Engineer: What surface does this nanobody cover on its target, a bacterial NIPSNAP domain-containing protein?

Target: MISVHIRYEIDPEQTADFEEYGRRWIALINRFGGTHHGYFLPSEGDSDVAYAVFSFPSLAEYEQYRIDSTTDPECQEAFELARRTGCIKRYERRFLRPVL

Starting nanobody: QWQLVESGGGLVQAGGSLRLSCTASGFTVSTNDMGWYRQTAGNEREWVAFIFSSGSLRYADSVKGRFTISRDNAKNTVYLQMNSLKPEDTAVYYCATLEDPPPGPRLYWGQGTPVTVSS

This is the structural model for those sequences.
């Protein structure tokens, strides 16, 4: 199993758009055989940092999801949402081995 | 502005070889997942080969052992070396990048480069 941890730097004036982006990706990751553990938006403190965590059974299955997503209409719409709104300024992605 | 430009397509006889190039501007190929797709008339695009930012490579079963994806970070270019070409490889070949933002969404397609393999 591999977990994918994303730290987003978001536009605090576009938080509603980022929340919609997260709702779409929760469903999409689950549909592509992953398990989404949630998006985490600013509550107290910093207004411009968010996190997401999801997992796949293997790196190979994560890679296949990435390949399949490029031609999936719902993924294309989610990519377009982020592009159109500019809600995401920067992100870091890390692949970690969970200990459960 | 992010741009992908494919080149290297053309006519080739079965058994021949071609090398496709995809040159990126506005972003760095080494930090993005990049891939080749192809499309025949009346069909959806199908993936062909992928190179991940990690350096991992993936190939569709129909091209394994015949096609090789690579990148040249100094030229900001991804290549598809296509050997032992068959008539069923005839398609328009598209380069794509596959990262979520930033800076902005990174699902971009090139214009396509047509490849025709004659028997």
């Amino acid at each position: 199993m591999i977990s994918v941890h994303i730290r987003y730097e978001i536009d605090p004036e576009q938080t509603a758009d980022f929340e919609e982006y997260g709702r779409r990706w929760i469903a999409l990751i689950n549909r592509f055989g992953g398990t989404h553990h949630g998006y985490f938006l600013p509550s107290e403190g910093d207004s411009d940092v968010a996190y997401a965590v999801f997992s796949f059974p293997s790196l190979a299955e994560y890679e296949q999801y990435r390949i399949d997503s490029t031609t999936d209409p719902e993924c294309q719409e989610a990519f377009e949402l982020a592009r159109r709104t500019g809600c995401i300024k920067r992100y870091e992605r890390r692949f970690l081995r969970p200990v459960l | 502005q992010w741009q992908l430009v494919e080149s290297g397509g053309g006519l080739v006889q079965a058994g021949g070889s071609l090398r496709l190039s995809c040159t990126a501007s506005g972003f760095t190929v080494s930090t993005n997942d990049m891939g080749w797709y192809r499309q025949t008339a009346g069909n959806e695009r199908e993936w062909v080969a992928f190179i991940f930012s990690s350096g991992s490579l993936r190939y569709a079963d129909s091209v394994k052992g015949r096609f090789t994806i690579s990148r040249d970070n100094a030229k900001n270019t991804v290549y598809l070396q296509m050997n032992s070409l068959k008539p069923e490889d005839t398609a328009v070949y598209y380069c794509a990048t596959l990262e979520d933002p930033p800076p902005g969404p990174r699902l971009y397609w090139g214009q396509g480069t047509p490849v025709t393999v004659s028997s």

Analyst: It lies across a helix and reaches a nearby strand. All structures and binding outcomes here are computed, not measured. With each chain numbered sequentially, the binder's CDR2 meets target E63 and I67, CDR1 pairs with target R66, and the framework rests on target I67, T70 and T71. CDR3 extends to target F79, Y91 and R93.

Engineer: What does P101F in CDR3 do?

Analyst: It outperforms the start in silico and becomes the template, the design that further changes build on. Proline only grazed target Y91, whereas phenylalanine lies against target F79 and A82, a hydrophobic patch that plausibly suits its ring. The binder also shifts, bringing its P102 to target I6 and Y8.

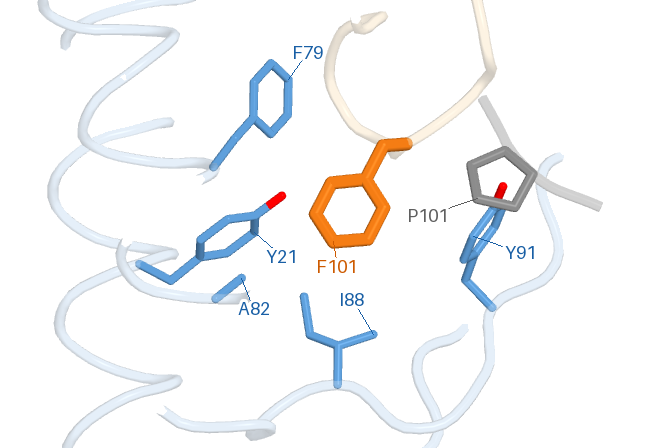
P101F near target Y21, F79, A82, I88 and Y91, with the old binder overlaid on the new pose, the old side chain gray, the new orange and target residues blue. Dashes in these pictures mark polar contacts in a single prediction; the text counts only contacts that most of the models share.

Engineer: And G104L, in the same loop?

Analyst: It is predicted to weaken binding greatly. Glycine's backbone hydrogen-bonded to target Y65. Leucine leans on target R83 instead, the pose moves, and binder F101 leaves target F79. The loop may need glycine's flexibility or small size, so G104 stays.

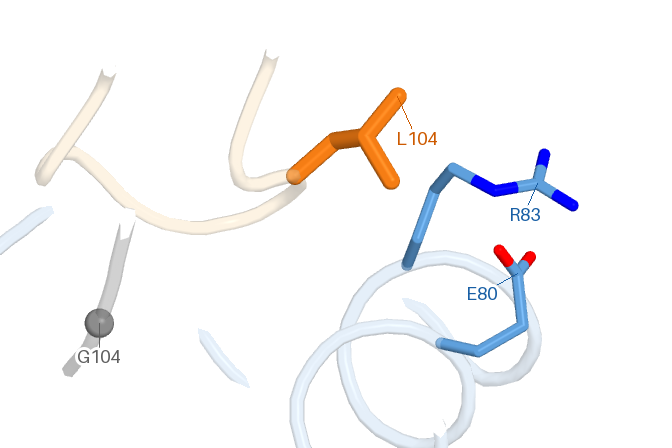
G104L beside target E80 and R83, with the old binder overlaid on the new pose.

Engineer: How does the neighbouring change P103M fare?

Analyst: It underperforms the template in silico. Proline sat against target Y21, W25 and F54, with a backbone hydrogen bond to Y65. In a shifted pose, methionine merely brushes target A82, I88 and K89. Hydrophobicity alone seems insufficient to hold that aromatic pocket.

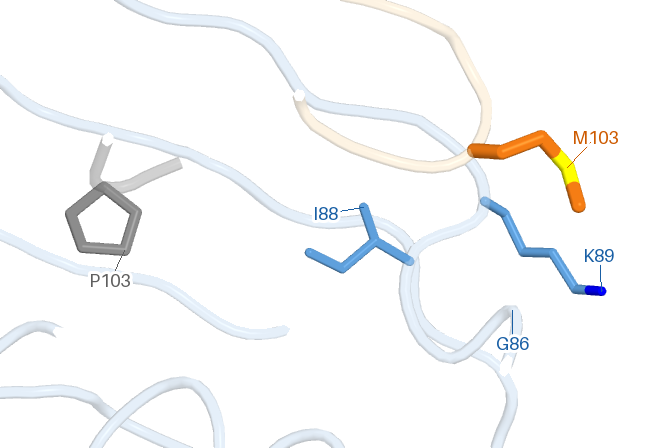
P103M near target G86, I88 and K89, with the old binder overlaid on the new pose.

Engineer: What about F52I in CDR2?

Analyst: Predicted binding weakens. Phenylalanine covered target E63 and I67, but isoleucine finds no lasting contact, and binder W47 and F50 also lose target I67. The shorter, branched side chain probably lacks the reach.

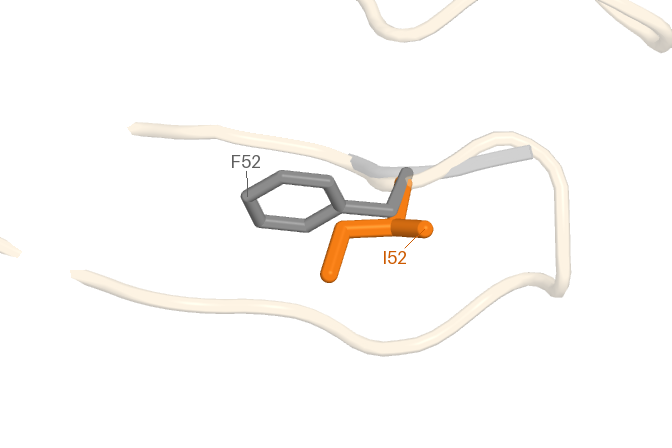
F52I with the old binder overlaid on the new pose and no target residue near enough to draw.

Engineer: The next step is L107N, in CDR3.

Analyst: This one underperforms in silico. Leucine rested on target T70, and asparagine keeps that contact while hydrogen-bonding to its side chain and backbone. The contacts don't explain the loss, though the new bonds may not repay the cost of taking an amide out of water.

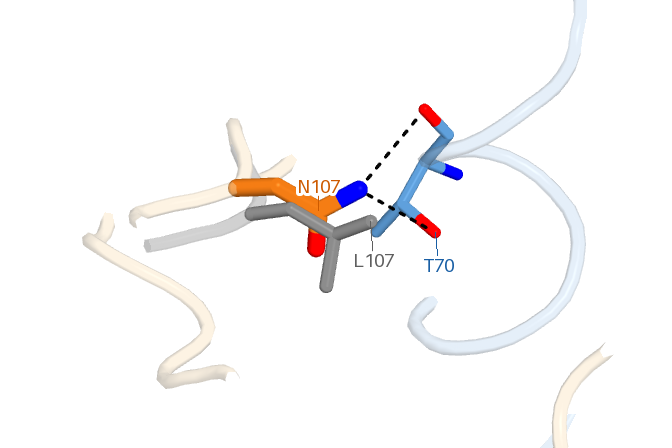
L107N beside target T70.

Engineer: What happens with S56H in CDR2?

Analyst: Predicted binding is essentially unchanged, so the template keeps serine. Where serine skimmed target E63, histidine hydrogen-bonds to it and reaches target L59. However, binder R58 loses its salt bridge to that glutamate, which may cancel the gain.

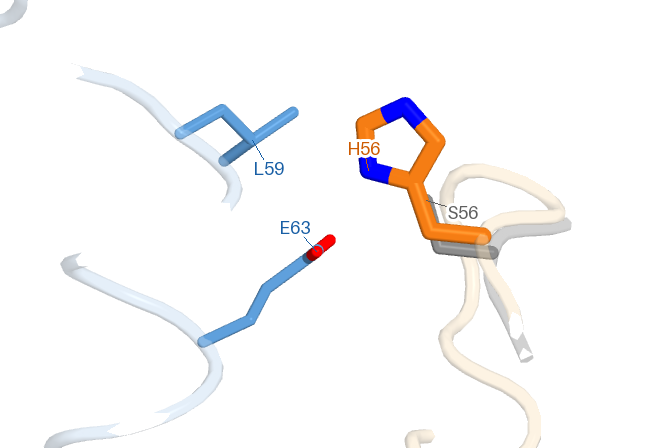
S56H with target L59 and E63.

Engineer: And S56V at the same spot?

Analyst: Valine is predicted to weaken binding. Serine's light contact with target E63 disappears, as does the hydrogen bond from binder S54 to that residue. The carboxylate probably prefers a polar neighbour such as serine or histidine.

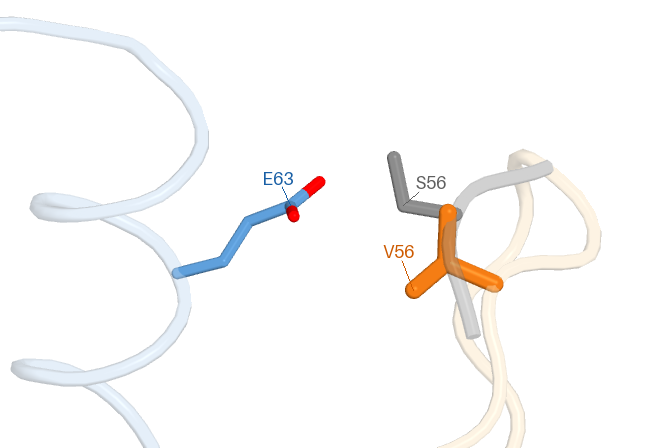
S56V near target E63.

Engineer: Back in CDR3, what comes of P105A?

Analyst: It outperforms the template in silico and is carried forward with P101F. Proline pressed against target R66, while alanine only skirts target R66, S69 and T70. The contacts offer no clear reason for the gain. Perhaps releasing proline's backbone constraint lets the loop settle more comfortably.

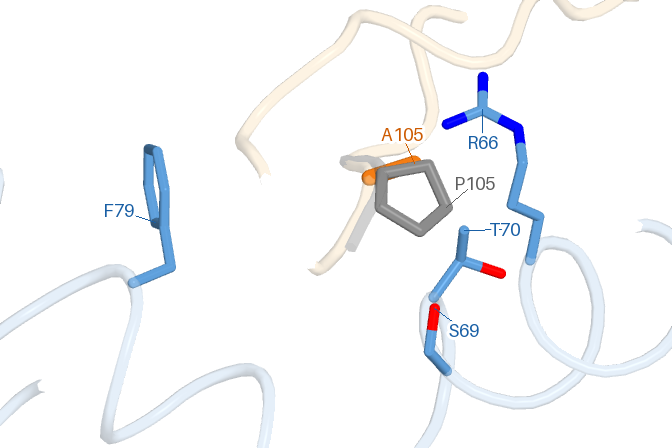
P105A among target R66, S69, T70 and F79.

Engineer: How does P102F compare with that template?

Analyst: It underperforms by a wide margin in silico. Proline touched target I6 and Y91, with backbone hydrogen bonds to Y8 and Y21. Phenylalanine adds target V4, F54, Y62 and R93 but loses the Y8 bond. That bond and proline's rigid shape may matter more than extra packing.

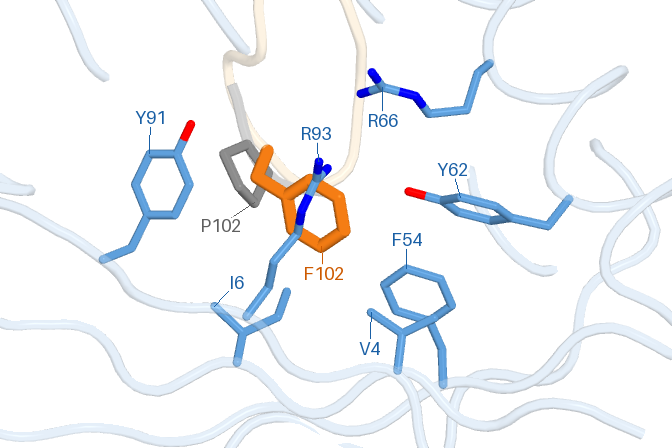
P102F among target V4, I6, F54, Y62, R66, Y91 and R93.

Engineer: What does P103V give?

Analyst: Much weaker predicted binding. In this template, proline contacts target Y21, W25, I29 and F54. Valine keeps only W25 and F54 and drops the backbone bond to target Y65, while binder P102 loses its bonds to target Y8 and Y21. Proline likely both fills the pocket and positions the adjacent backbone.

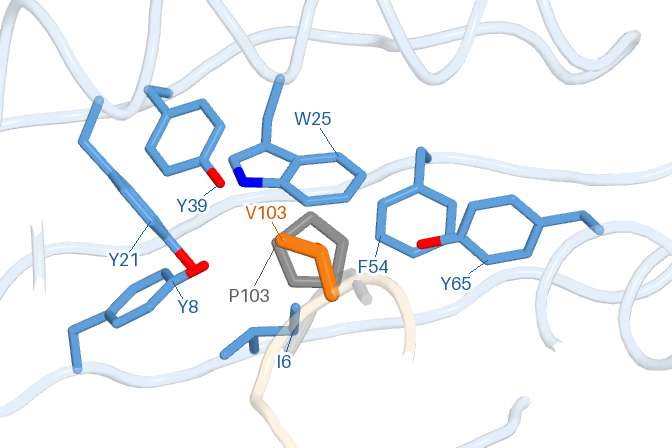
P103V among target I6, Y8, Y21, W25, Y39, F54 and Y65.

Engineer: What about F52Y in CDR2?

Analyst: Binding weakens sharply in the prediction. Tyrosine retains phenylalanine's contact with target I67 but not with E63, and binder S54 and S56 both lose their hydrogen bonds to that glutamate. The added hydroxyl may disturb the close fit there.

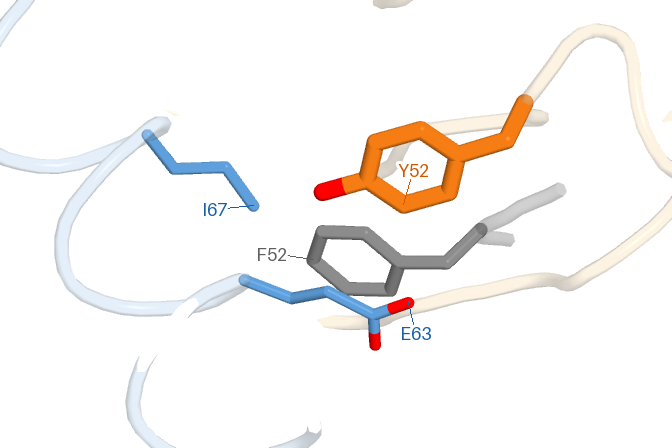
F52Y beside target E63 and I67.

Engineer: And F52M?

Analyst: It roughly matches the template in silico, and F52 stays. Methionine lies against target E63 and I67 as phenylalanine does. Taken with isoleucine and tyrosine, this suggests the position needs nonpolar reach without a polar tip, and that a ring is optional.

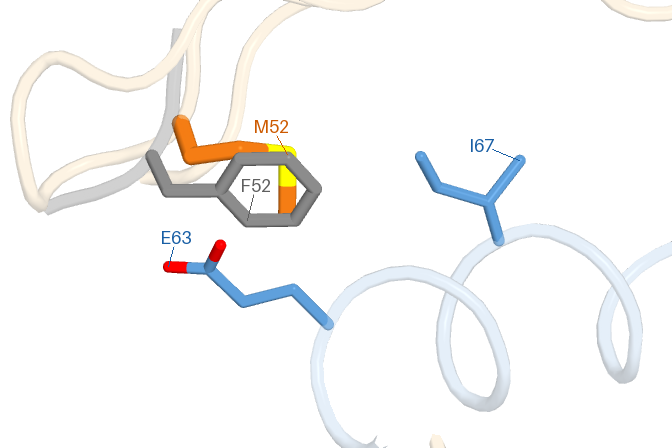
F52M beside target E63 and I67.

Engineer: The next step is R106S, in CDR3.

Analyst: It is predicted to strengthen binding and joins the template. Serine keeps arginine's contact with target F79 and adds a hydrogen bond to target Q76. Binder E99 now reaches target F79, and binder F101 gains target R83 and I88. Removing a bulky positive side chain may let the loop sit closer to the helix bearing R83.

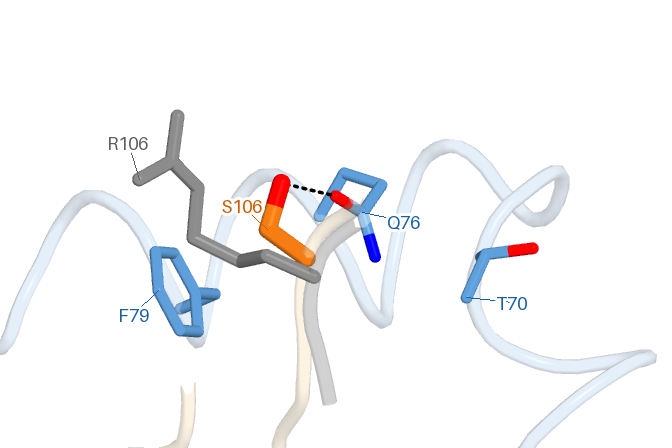
R106S with target T70, Q76 and F79.

Engineer: How does P103K do from there?

Analyst: It underperforms heavily in silico. Proline's pocket contacts and backbone bond to target Y65 vanish, the binder moves, and lysine just grazes target R83. Burying a charge among those aromatic rings is probably too costly.

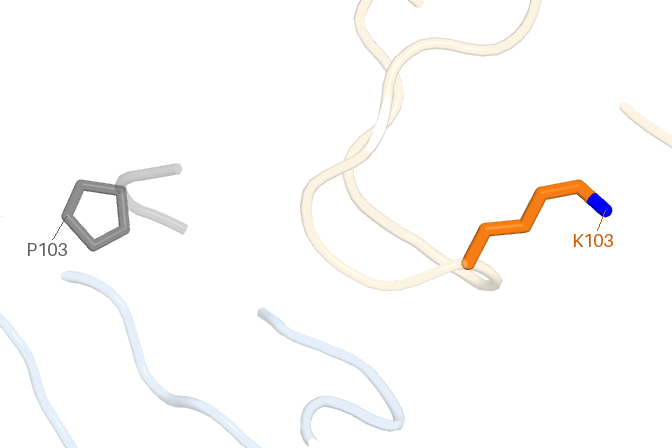
P103K with the old binder overlaid on the new pose and no target residue near enough to draw.

Engineer: And P103Y?

Analyst: Tyrosine is predicted to weaken binding greatly. It makes no stable contact where proline occupied the pocket, and binder F101 lets go of target R83 and I88. With methionine, valine and lysine also falling short, proline's compact ring and fixed backbone look like the requirement.

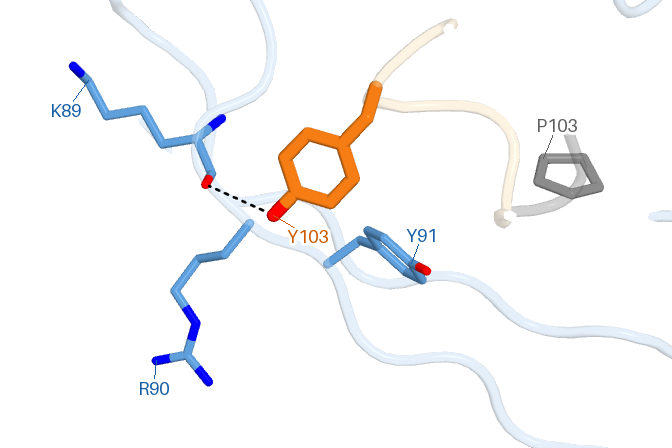
P103Y near target K89, R90 and Y91, with the old binder overlaid on the new pose.

Engineer: What is the effect of F50V in CDR2?

Analyst: Modelled binding becomes far weaker. Both side chains touch target I67, so that contact alone doesn't explain it. Elsewhere, binder S54 and F101 lose hydrogen bonds to target E63 and Y21 respectively, although other contacts form. The larger ring may help seat the whole binder.

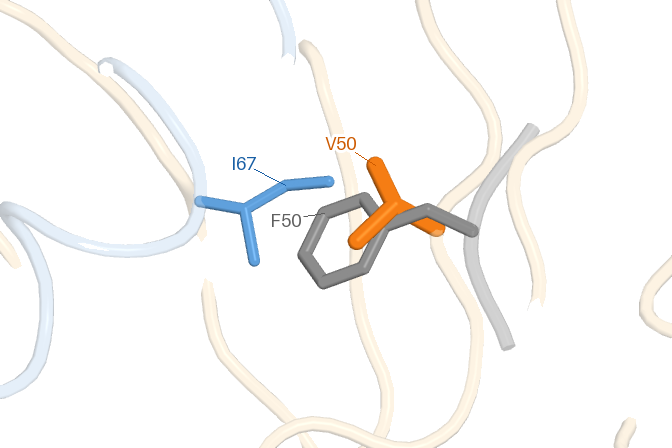
F50V beside target I67.

Engineer: And D33G, in CDR1?

Analyst: It underperforms the template severely in silico. Aspartate formed a salt bridge with target R66, and glycine offers no lasting contact in its place. Binder P102 also loses target R93. The missing charge pair is the likeliest cause.

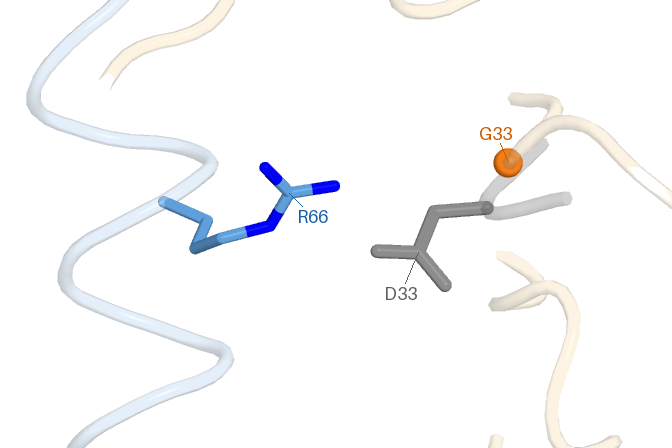
D33G near target R66.

Engineer: Which design comes out best overall?

Analyst: The one carrying P101F, P105A and R106S, all in CDR3. It far outperforms the start in silico, and its interface is predicted with confidence.

Final nanobody: QWQLVESGGGLVQAGGSLRLSCTASGFTVSTNDMGWYRQTAGNEREWVAFIFSSGSLRYADSVKGRFTISRDNAKNTVYLQMNSLKPEDTAVYYCATLEDFPPGASLYWGQGTPVTVSS

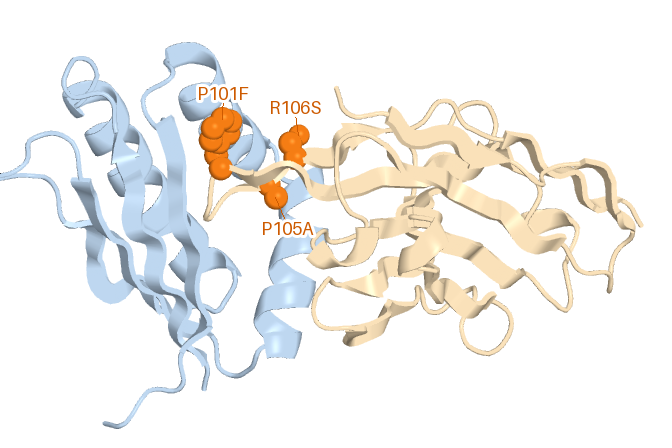
The final complex, with the target pale blue, the binder pale orange and the side chains that differ from the start as orange spheres.

Engineer: So what does this target want from a binder?

Analyst: The predictions favor a CDR3 shaped to its aromatic pocket. That means proline at binder 103 against target Y21, W25, I29 and F54, proline at 102 with its backbone bonded to target Y8 and Y21, and glycine at 104. Around that core, they favor phenylalanine at binder 101 for the patch at target F79 and A82, alanine at 105, a small polar serine at 106 for target Q76, and leucine at 107 against target T70.

Along the helix bearing target E63, R66 and I67, they favor aspartate at binder 33 to pair with the arginine, phenylalanine at 50 and phenylalanine or methionine at 52 to cover the isoleucine, and polar side chains at 54 and 56 facing the glutamate.

They argue against replacing binder P102, P103 or G104, removing the charge at 33, putting short branched side chains at 50, 52 or 56, and adding a hydroxyl at 52. Extra contacts alone are a poor guide, since P102F and L107N both add some and both weaken predicted binding.